Client: The target is a DksA C4-type domain-containing protein from Streptomyces.

Target sequence: MPIARRLEKKRTLLEWLRYQAAVTEREIHELESQDAEEKRRREVARRERAWVVSAPRSTEGHPVLHRGNCGLRARYGAGELLDLAGVVGAVEEYPDLEMCEVCAPWGSLGIDKPADRPMRTAEAEFP

Starting minibinder: SNMTKEELRKLIATLRSHIPALQDNIEAEEAAGQPGSQWYALLRTVKSRKETMLAEAERELNA

This is the structural model for those sequences.
């Protein structure tokens, strides 16, 4: 078989292999994108089912419970994500624990909104 | 394993601070008509446990 014909057959095969590689590469990139999106959705869901406490910044402040995905949590730093047992522990540690009015963590706890407390000290001293 | 008298005094002071704060929250739930809620039940459970701890700590301090 002439060298020129053998060369043409190899070039044709190489073009086909490059085509197959391009198809495969596109499929890999699509699967990687889908996998990343699934992981992101799982992490978002995990944070939605979790909670975090912002510690008081002064002796006059109160600790506040947030949902794990609360936008305000960034202002208070990265607290440890808590499960339900961790929320119980937070109530034991911080008996004056308040709940964030913005993220409404009672919803993900499966409870009614805690009763509003009247101001009990300096701001509402007057009868 | 047992606490010193100084540790007991610190624990007692902490519990005496915590119990009124829990009671305030319990009363807020009662005033809002929510004494059947899971939150109310948790508050009462935590308060009761701290009251037991306080009684035990006071007993040990005075032994």
């Amino acid at each position: 078989m002439p060298i020129a014909r053998r060369l043409e057959k190899k070039r044709t095969l190489l073009e086909w292999l490059r085509y197959q590689a391009a198809v495969t590469e596109r499929e890999i990139h699509e699967l990687e994108s889908q996998d990343a999106e699934e992981k992101r959705r799982r992490e978002v869901a995990r944070r939605e089912r979790a909670w975090v406490v912002s510690a008081p910044r002064s002796t006059e402040g109160h600790p506040v419970l947030h949902r794990g995905n609360c936008g305000l949590r960034a202002r208070y730093g990265a607290g440890e994500l808590l499960d339900l047992a961790g929320v119980v522990g937070a109530v034991e540690e911080y008996p004056d624990l308040e709940m964030c009015e913005v993220c409404a963590p009672w919803g993900s706890l499966g409870i009614d909104k805690p009763a509003d407390r009247p101001m009990r000290t300096a701001e509402a001293e007057f009868p | 394993s047992n606490m010193t008298k100084e540790e007991l005094r610190k624990l007692i002071a902490t519990l005496r601070s915590h119990i009124p704060a829990l009671q305030d929250n319990i009363e807020a739930e009662e005033a809002a008509g929510q004494p059947g809620s899971q939150w109310y039940a948790l508050l009462r459970t935590v308060k009761s446990r701290k009251e037991t701890m306080l009684a035990e700590a006071e007993r040990e301090l005075n032994a």

Consultant: Every structure and outcome here is a prediction, and none rests on binding measurements.

Client: The first variant is H18W, in the binder's first helix, where the histidine rests against target P95. What happens?

Consultant: Predicted affinity falls, and the model cannot place the binder reliably. The larger indole may fit poorly beside the proline. The starting design remains the template, meaning the best design so far.

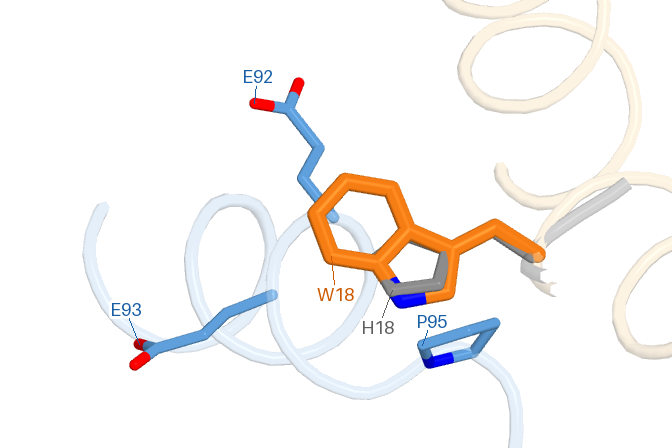
H18W near target E92, E93 and P95, with the old side chain gray, the new one orange and target residues blue. The close-ups each come from a single predicted structure, whose polar contacts are dashed; the discussion ignores those that don't recur across predictions.

Client: What about N25S/E29Q, in the same helix? N25 hydrogen-bonds to target R117 and the P95 backbone. E29 lies against target P114 and A115, bonding to the A115 backbone.

Consultant: Predicted affinity rises, making this the template. S25 gives up the P95 bond but bonds to and nestles against R117, while Q29 preserves the glutamate's contacts. Binder A21 gains a backbone hydrogen bond to R117. Serine may give the arginine room, though neither replacement can be credited alone.

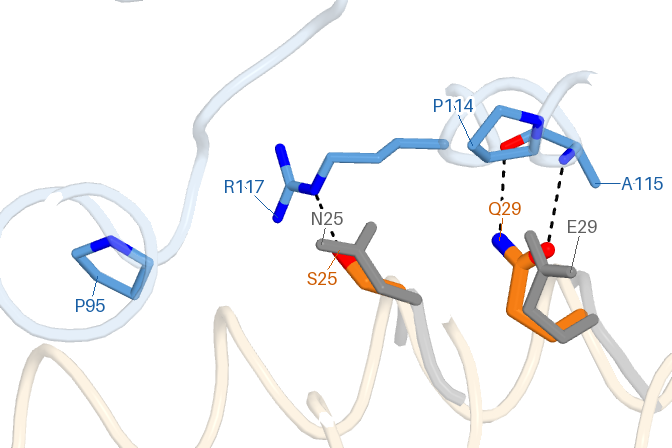
N25S/E29Q with target P95, P114, A115 and R117.

Client: D24V replaces a first-helix aspartate that forms salt bridges with target R117 and R120. How does it fare?

Consultant: It raises predicted affinity and joins the template. Valine sits against target R117 and P118. Exposed salt bridges often contribute little, so covering the proline and the arginine's hydrocarbon stem may be worth more.

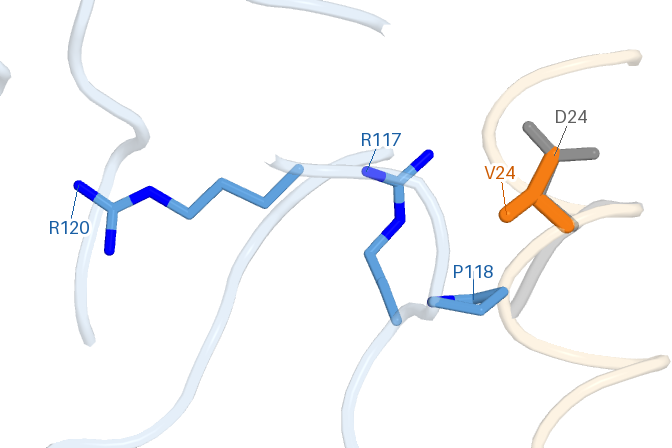
D24V with target R117, P118 and R120.

Client: And V46M, in the second helix, where valine touches target E92?

Consultant: Predicted affinity falls sharply, and no dependable binding arrangement emerges. Methionine may be too long for the space a compact valine fills.

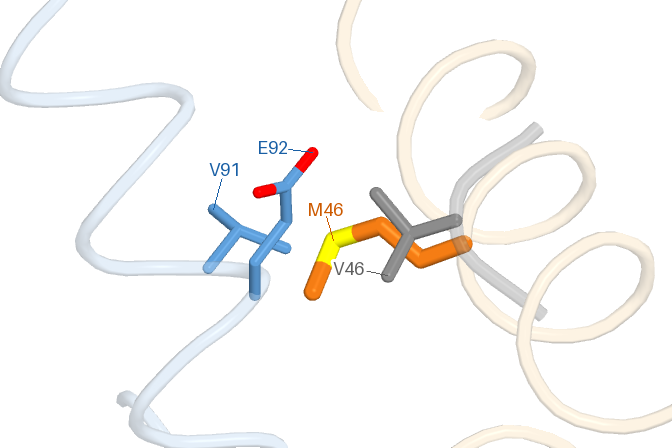
V46M overlaid on the template's pose, near target V91 and E92.

Client: In L22F/S25V, the binder's leucine contacts target P95, and its serine bonds to target R117. What is the result?

Consultant: A large fall in predicted affinity, with the binder's placement uncertain. Phenylalanine adds bulk and valine removes a hydroxyl; either could be responsible.

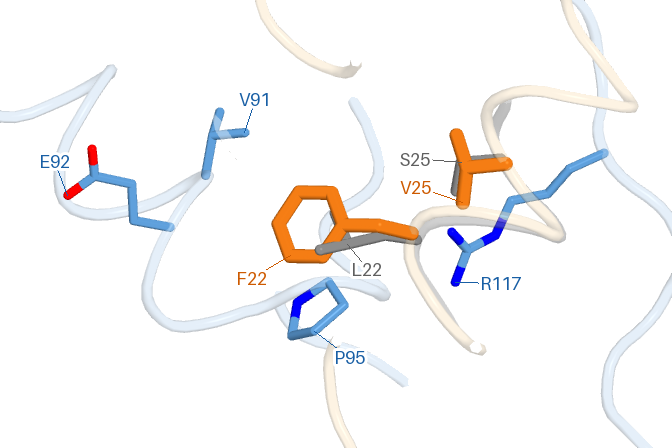
L22F/S25V with target V91, E92, P95 and R117.

Client: Second-helix L43 only grazes target V91. What does L43Y do?

Consultant: Predicted affinity drops steeply, and the model finds no convincing complex. So faint an original contact explains little, though the ring might crowd the interface or disturb the binder's own helices.

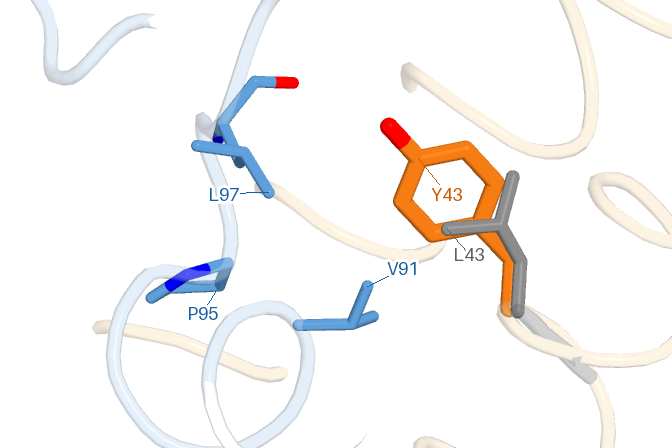
L43Y overlaid on the template's pose, near target V91, P95 and L97.

Client: What of A28G/L42F? First-helix A28 brushes target residues A115 to P118, and second-helix L42 leans on target V88 and V91.

Consultant: Here predicted affinity is much lower, with no trustworthy pose. Glycine could loosen the helix, or phenylalanine could fit badly against the valines; this pair cannot separate the two.

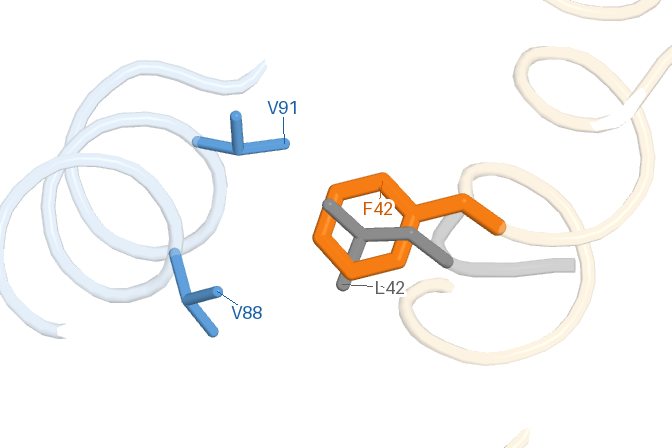
L42F, from A28G/L42F, with target V88 and V91.

Client: P35E is in the loop between the binder's helices, where the proline makes no lasting contact with the target. What follows?

Consultant: Predicted affinity rises, and E35 is carried into the template. The glutamate makes no lasting contact either, so the contacts do not explain the gain. Altered loop flexibility or charge is a possibility.

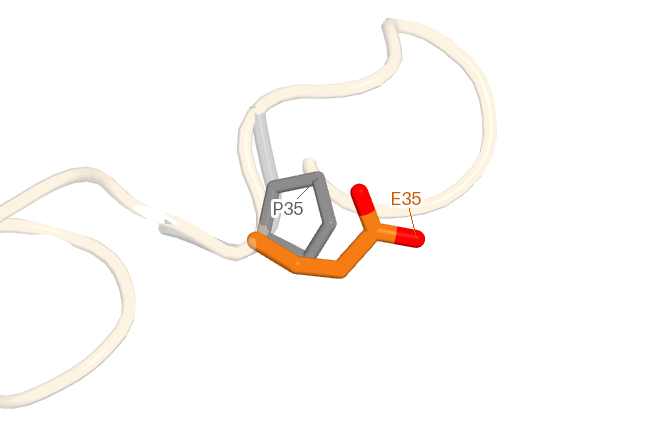
P35E, with no target residue close enough to draw.

Client: A28D/L42Q again replaces the alanine beside target A115 to P118 and the leucine against target V88 and V91. How does it compare?

Consultant: Predicted affinity falls a long way, and the binding mode is unresolved. Aspartate brings charge near target D116, while glutamine puts a polar group against a hydrophobic patch. Either could be costly.

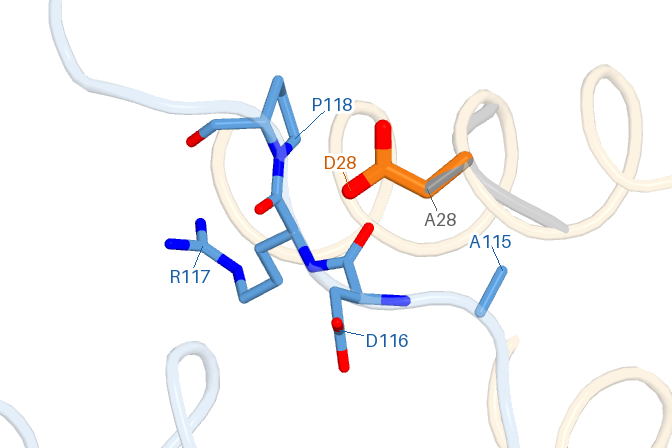
A28D, from A28D/L42Q, overlaid on the template's pose near target A115, D116, R117 and P118.

Client: Binder Q29 touches target P114 and A115 and bonds to the A115 backbone. What about Q29I?

Consultant: The fall in predicted affinity is large. Isoleucine only skims A115, losing both the hydrogen bond and the P114 contact. This position seems to need the reach and polar tip that glutamine and glutamate share.

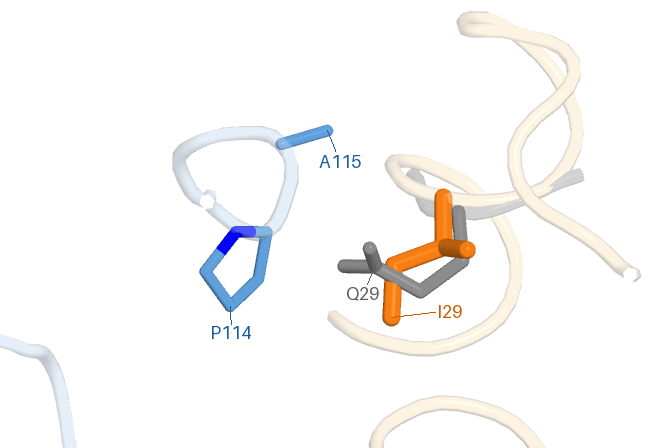
Q29I with target P114 and A115.

Client: And L22A, which shortens the binder's leucine against target P95?

Consultant: Predicted affinity plunges, leaving no well-defined complex. Alanine probably leaves a gap against the proline, and may also weaken the binder's core.

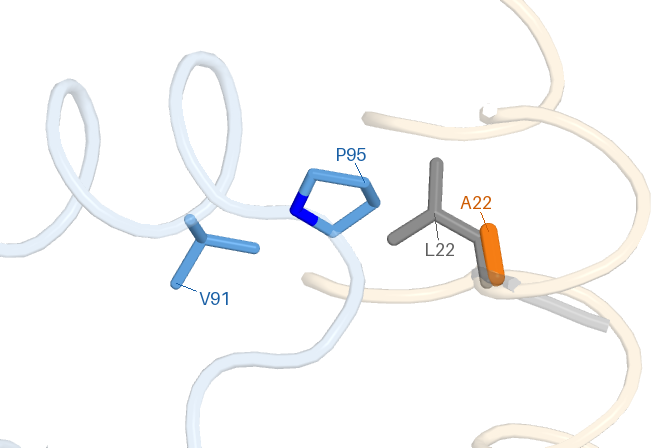
L22A overlaid on the template's pose, near target V91 and P95.

Client: S25Y replaces the binder's serine that touches and bonds to target R117. What comes of it?

Consultant: Predicted affinity falls heavily. Tyrosine still touches R117, but the hydrogen bond disappears, as does binder V24's contact with that arginine. The ring presumably pushes R117 out of position.

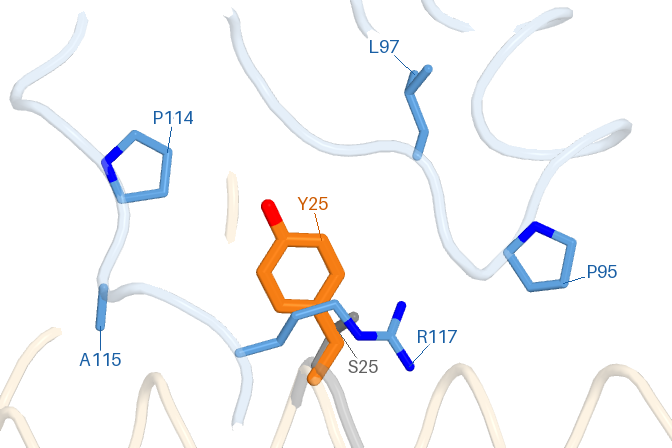
S25Y with target P95, L97, P114, A115 and R117.

Client: How does Q29V do, at the glutamine that meets target P114 and bonds to the A115 backbone?

Consultant: It lowers predicted affinity greatly, and the model cannot settle on a placement. Like isoleucine, valine has no side-chain group for that hydrogen bond, and its branching suits a helix less well.

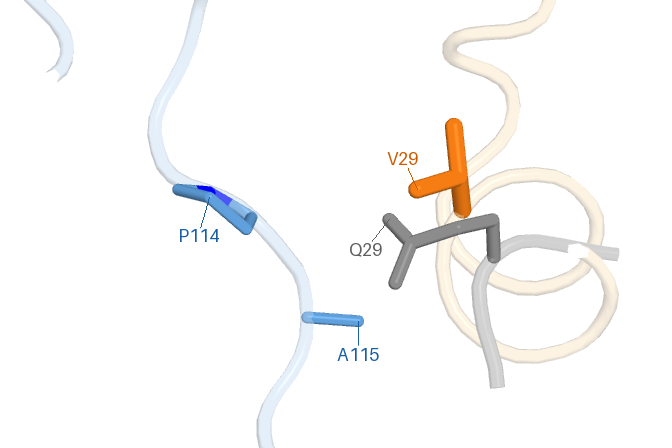
Q29V with target P114 and A115.

Client: Binder V24 lies against target R117 and P118. What does V24I change?

Consultant: Predicted affinity holds about steady, so the template keeps valine. Isoleucine touches the same two residues, and its extra carbon apparently adds nothing useful.

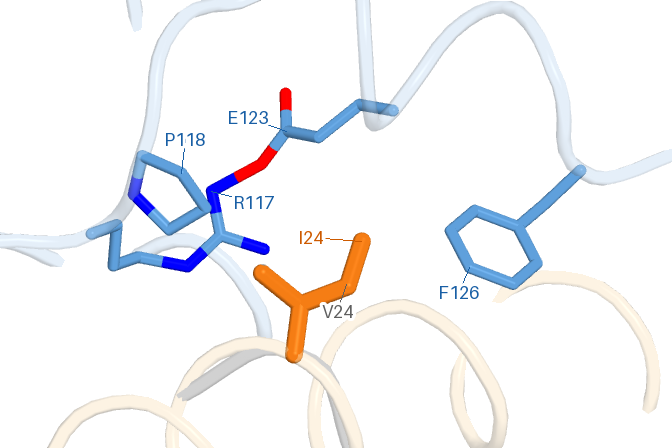
V24I with target R117, P118, E123 and F126.

Client: What about H18W/V46S, replacing the histidine at target P95 and the valine at target E92?

Consultant: Predicted affinity falls steeply, with no credible pose. H18W was already unfavorable on the earlier template, so serine's share is unclear. It may leave the space beside E92 underfilled.

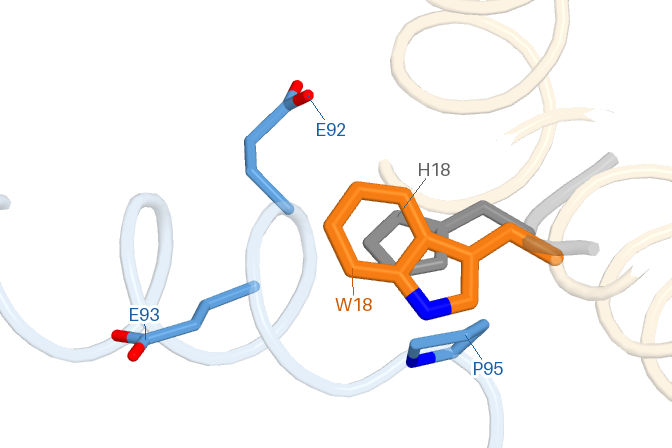
H18W, from H18W/V46S, with target E92, E93 and P95.

Client: In the binder's loop, Q34 hydrogen-bonds to the backbone of target K113 and A115. How does Q34L fare?

Consultant: There is little change in predicted affinity, and the template keeps Q34. Leucine rests against target P114 and A115, so nonpolar contact may roughly compensate for the lost bonds.

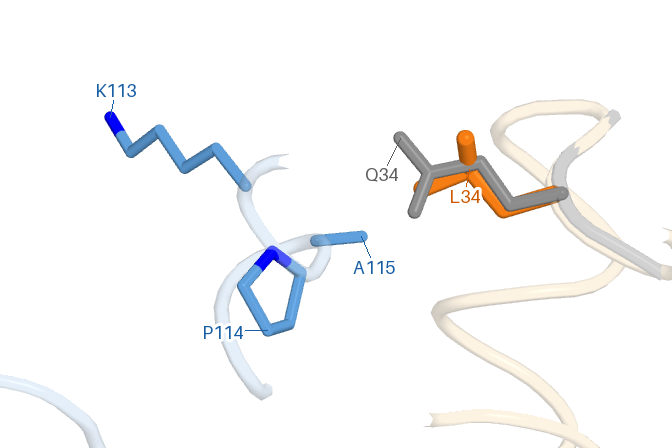
Q34L with target K113, P114 and A115.

Client: And V24A, at the valine covering target R117 and P118?

Consultant: Predicted affinity falls markedly. Alanine hardly reaches R117, loses P118, and binder A21's backbone bond to R117 goes too. Given that valine and isoleucine perform alike, a branched hydrophobic side chain here probably helps hold the arginine in place.

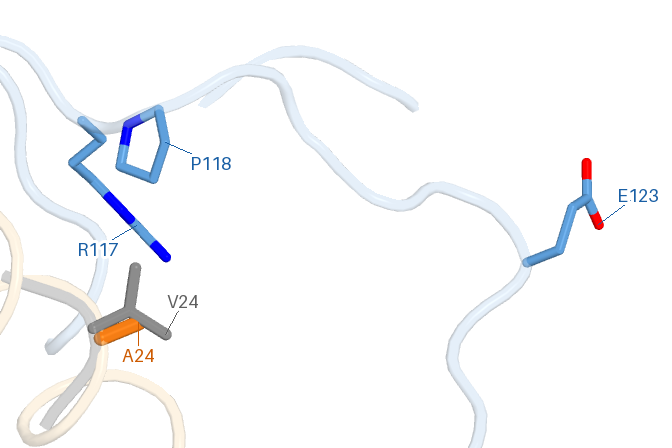
V24A with target R117, P118 and E123.

Client: In A21M/S25A, the binder's alanine touches target P95 and bonds to target R117 through its backbone, while the serine also bonds to R117. What happens?

Consultant: Predicted affinity falls, so the template stands. M21 retains alanine's contacts and reaches target D96. A25 touches R117 without a hydrogen bond, and binder V24 loses its R117 contact. A looser hold on the arginine is plausible, but the blame cannot be assigned to either replacement.

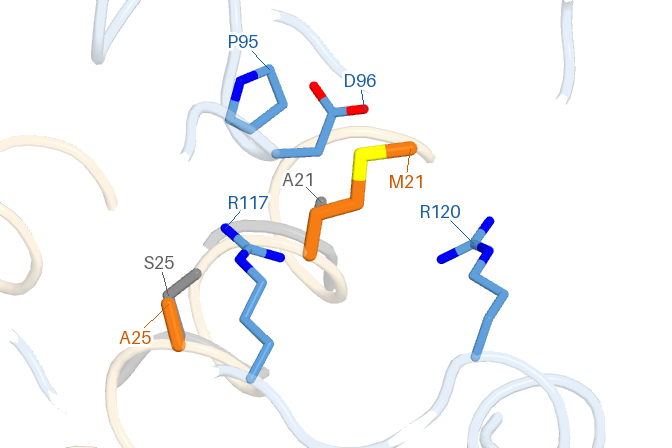
A21M/S25A with target P95, D96, R117 and R120.

Client: Which design is best overall?

Consultant: The template carrying D24V/N25S/E29Q/P35E. Its predicted affinity is far above the starting design's, and its interface is modelled with confidence.

Final sequence: SNMTKEELRKLIATLRSHIPALQVSIEAQEAAGQEGSQWYALLRTVKSRKETMLAEAERELNA

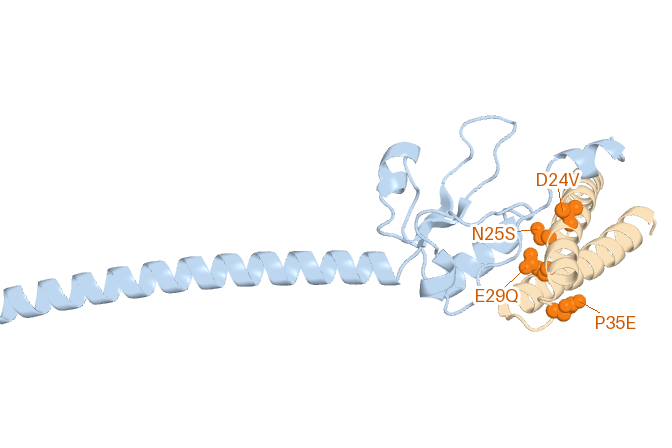
The final complex, with the target pale blue, the binder pale orange and side chains that differ from the start as orange spheres.

Client: What does this target want from a binder?

Consultant: The predictions favor a close fit around target P95, supplied by binder H18, A21 and L22. Target R117 is best served by valine or isoleucine at binder position 24, a small hydrogen-bonding serine at 25, and the backbone of A21. A long polar side chain such as Q29 suits the target's A115 backbone. In the binder's loop, position 34 accepts glutamine or leucine, and glutamate is preferred to proline at 35.

On the second helix, binder W39 contacts target V91, M99, I111 and P114, Q38 meets I111, and L42 covers V88 and V91. Binder V46, R49 and K50 surround target E92, with R49 forming a salt bridge. Q38, W39, R49 and K50 are never varied, so their importance is inferred from contacts alone.

The predictions argue against large aromatics at binder positions 18, 25 and 43, methionine at 46, alanine at 22 or 24, and branched hydrophobic residues at 29. A28 and L42 are safest retained, though the evidence comes only from paired replacements.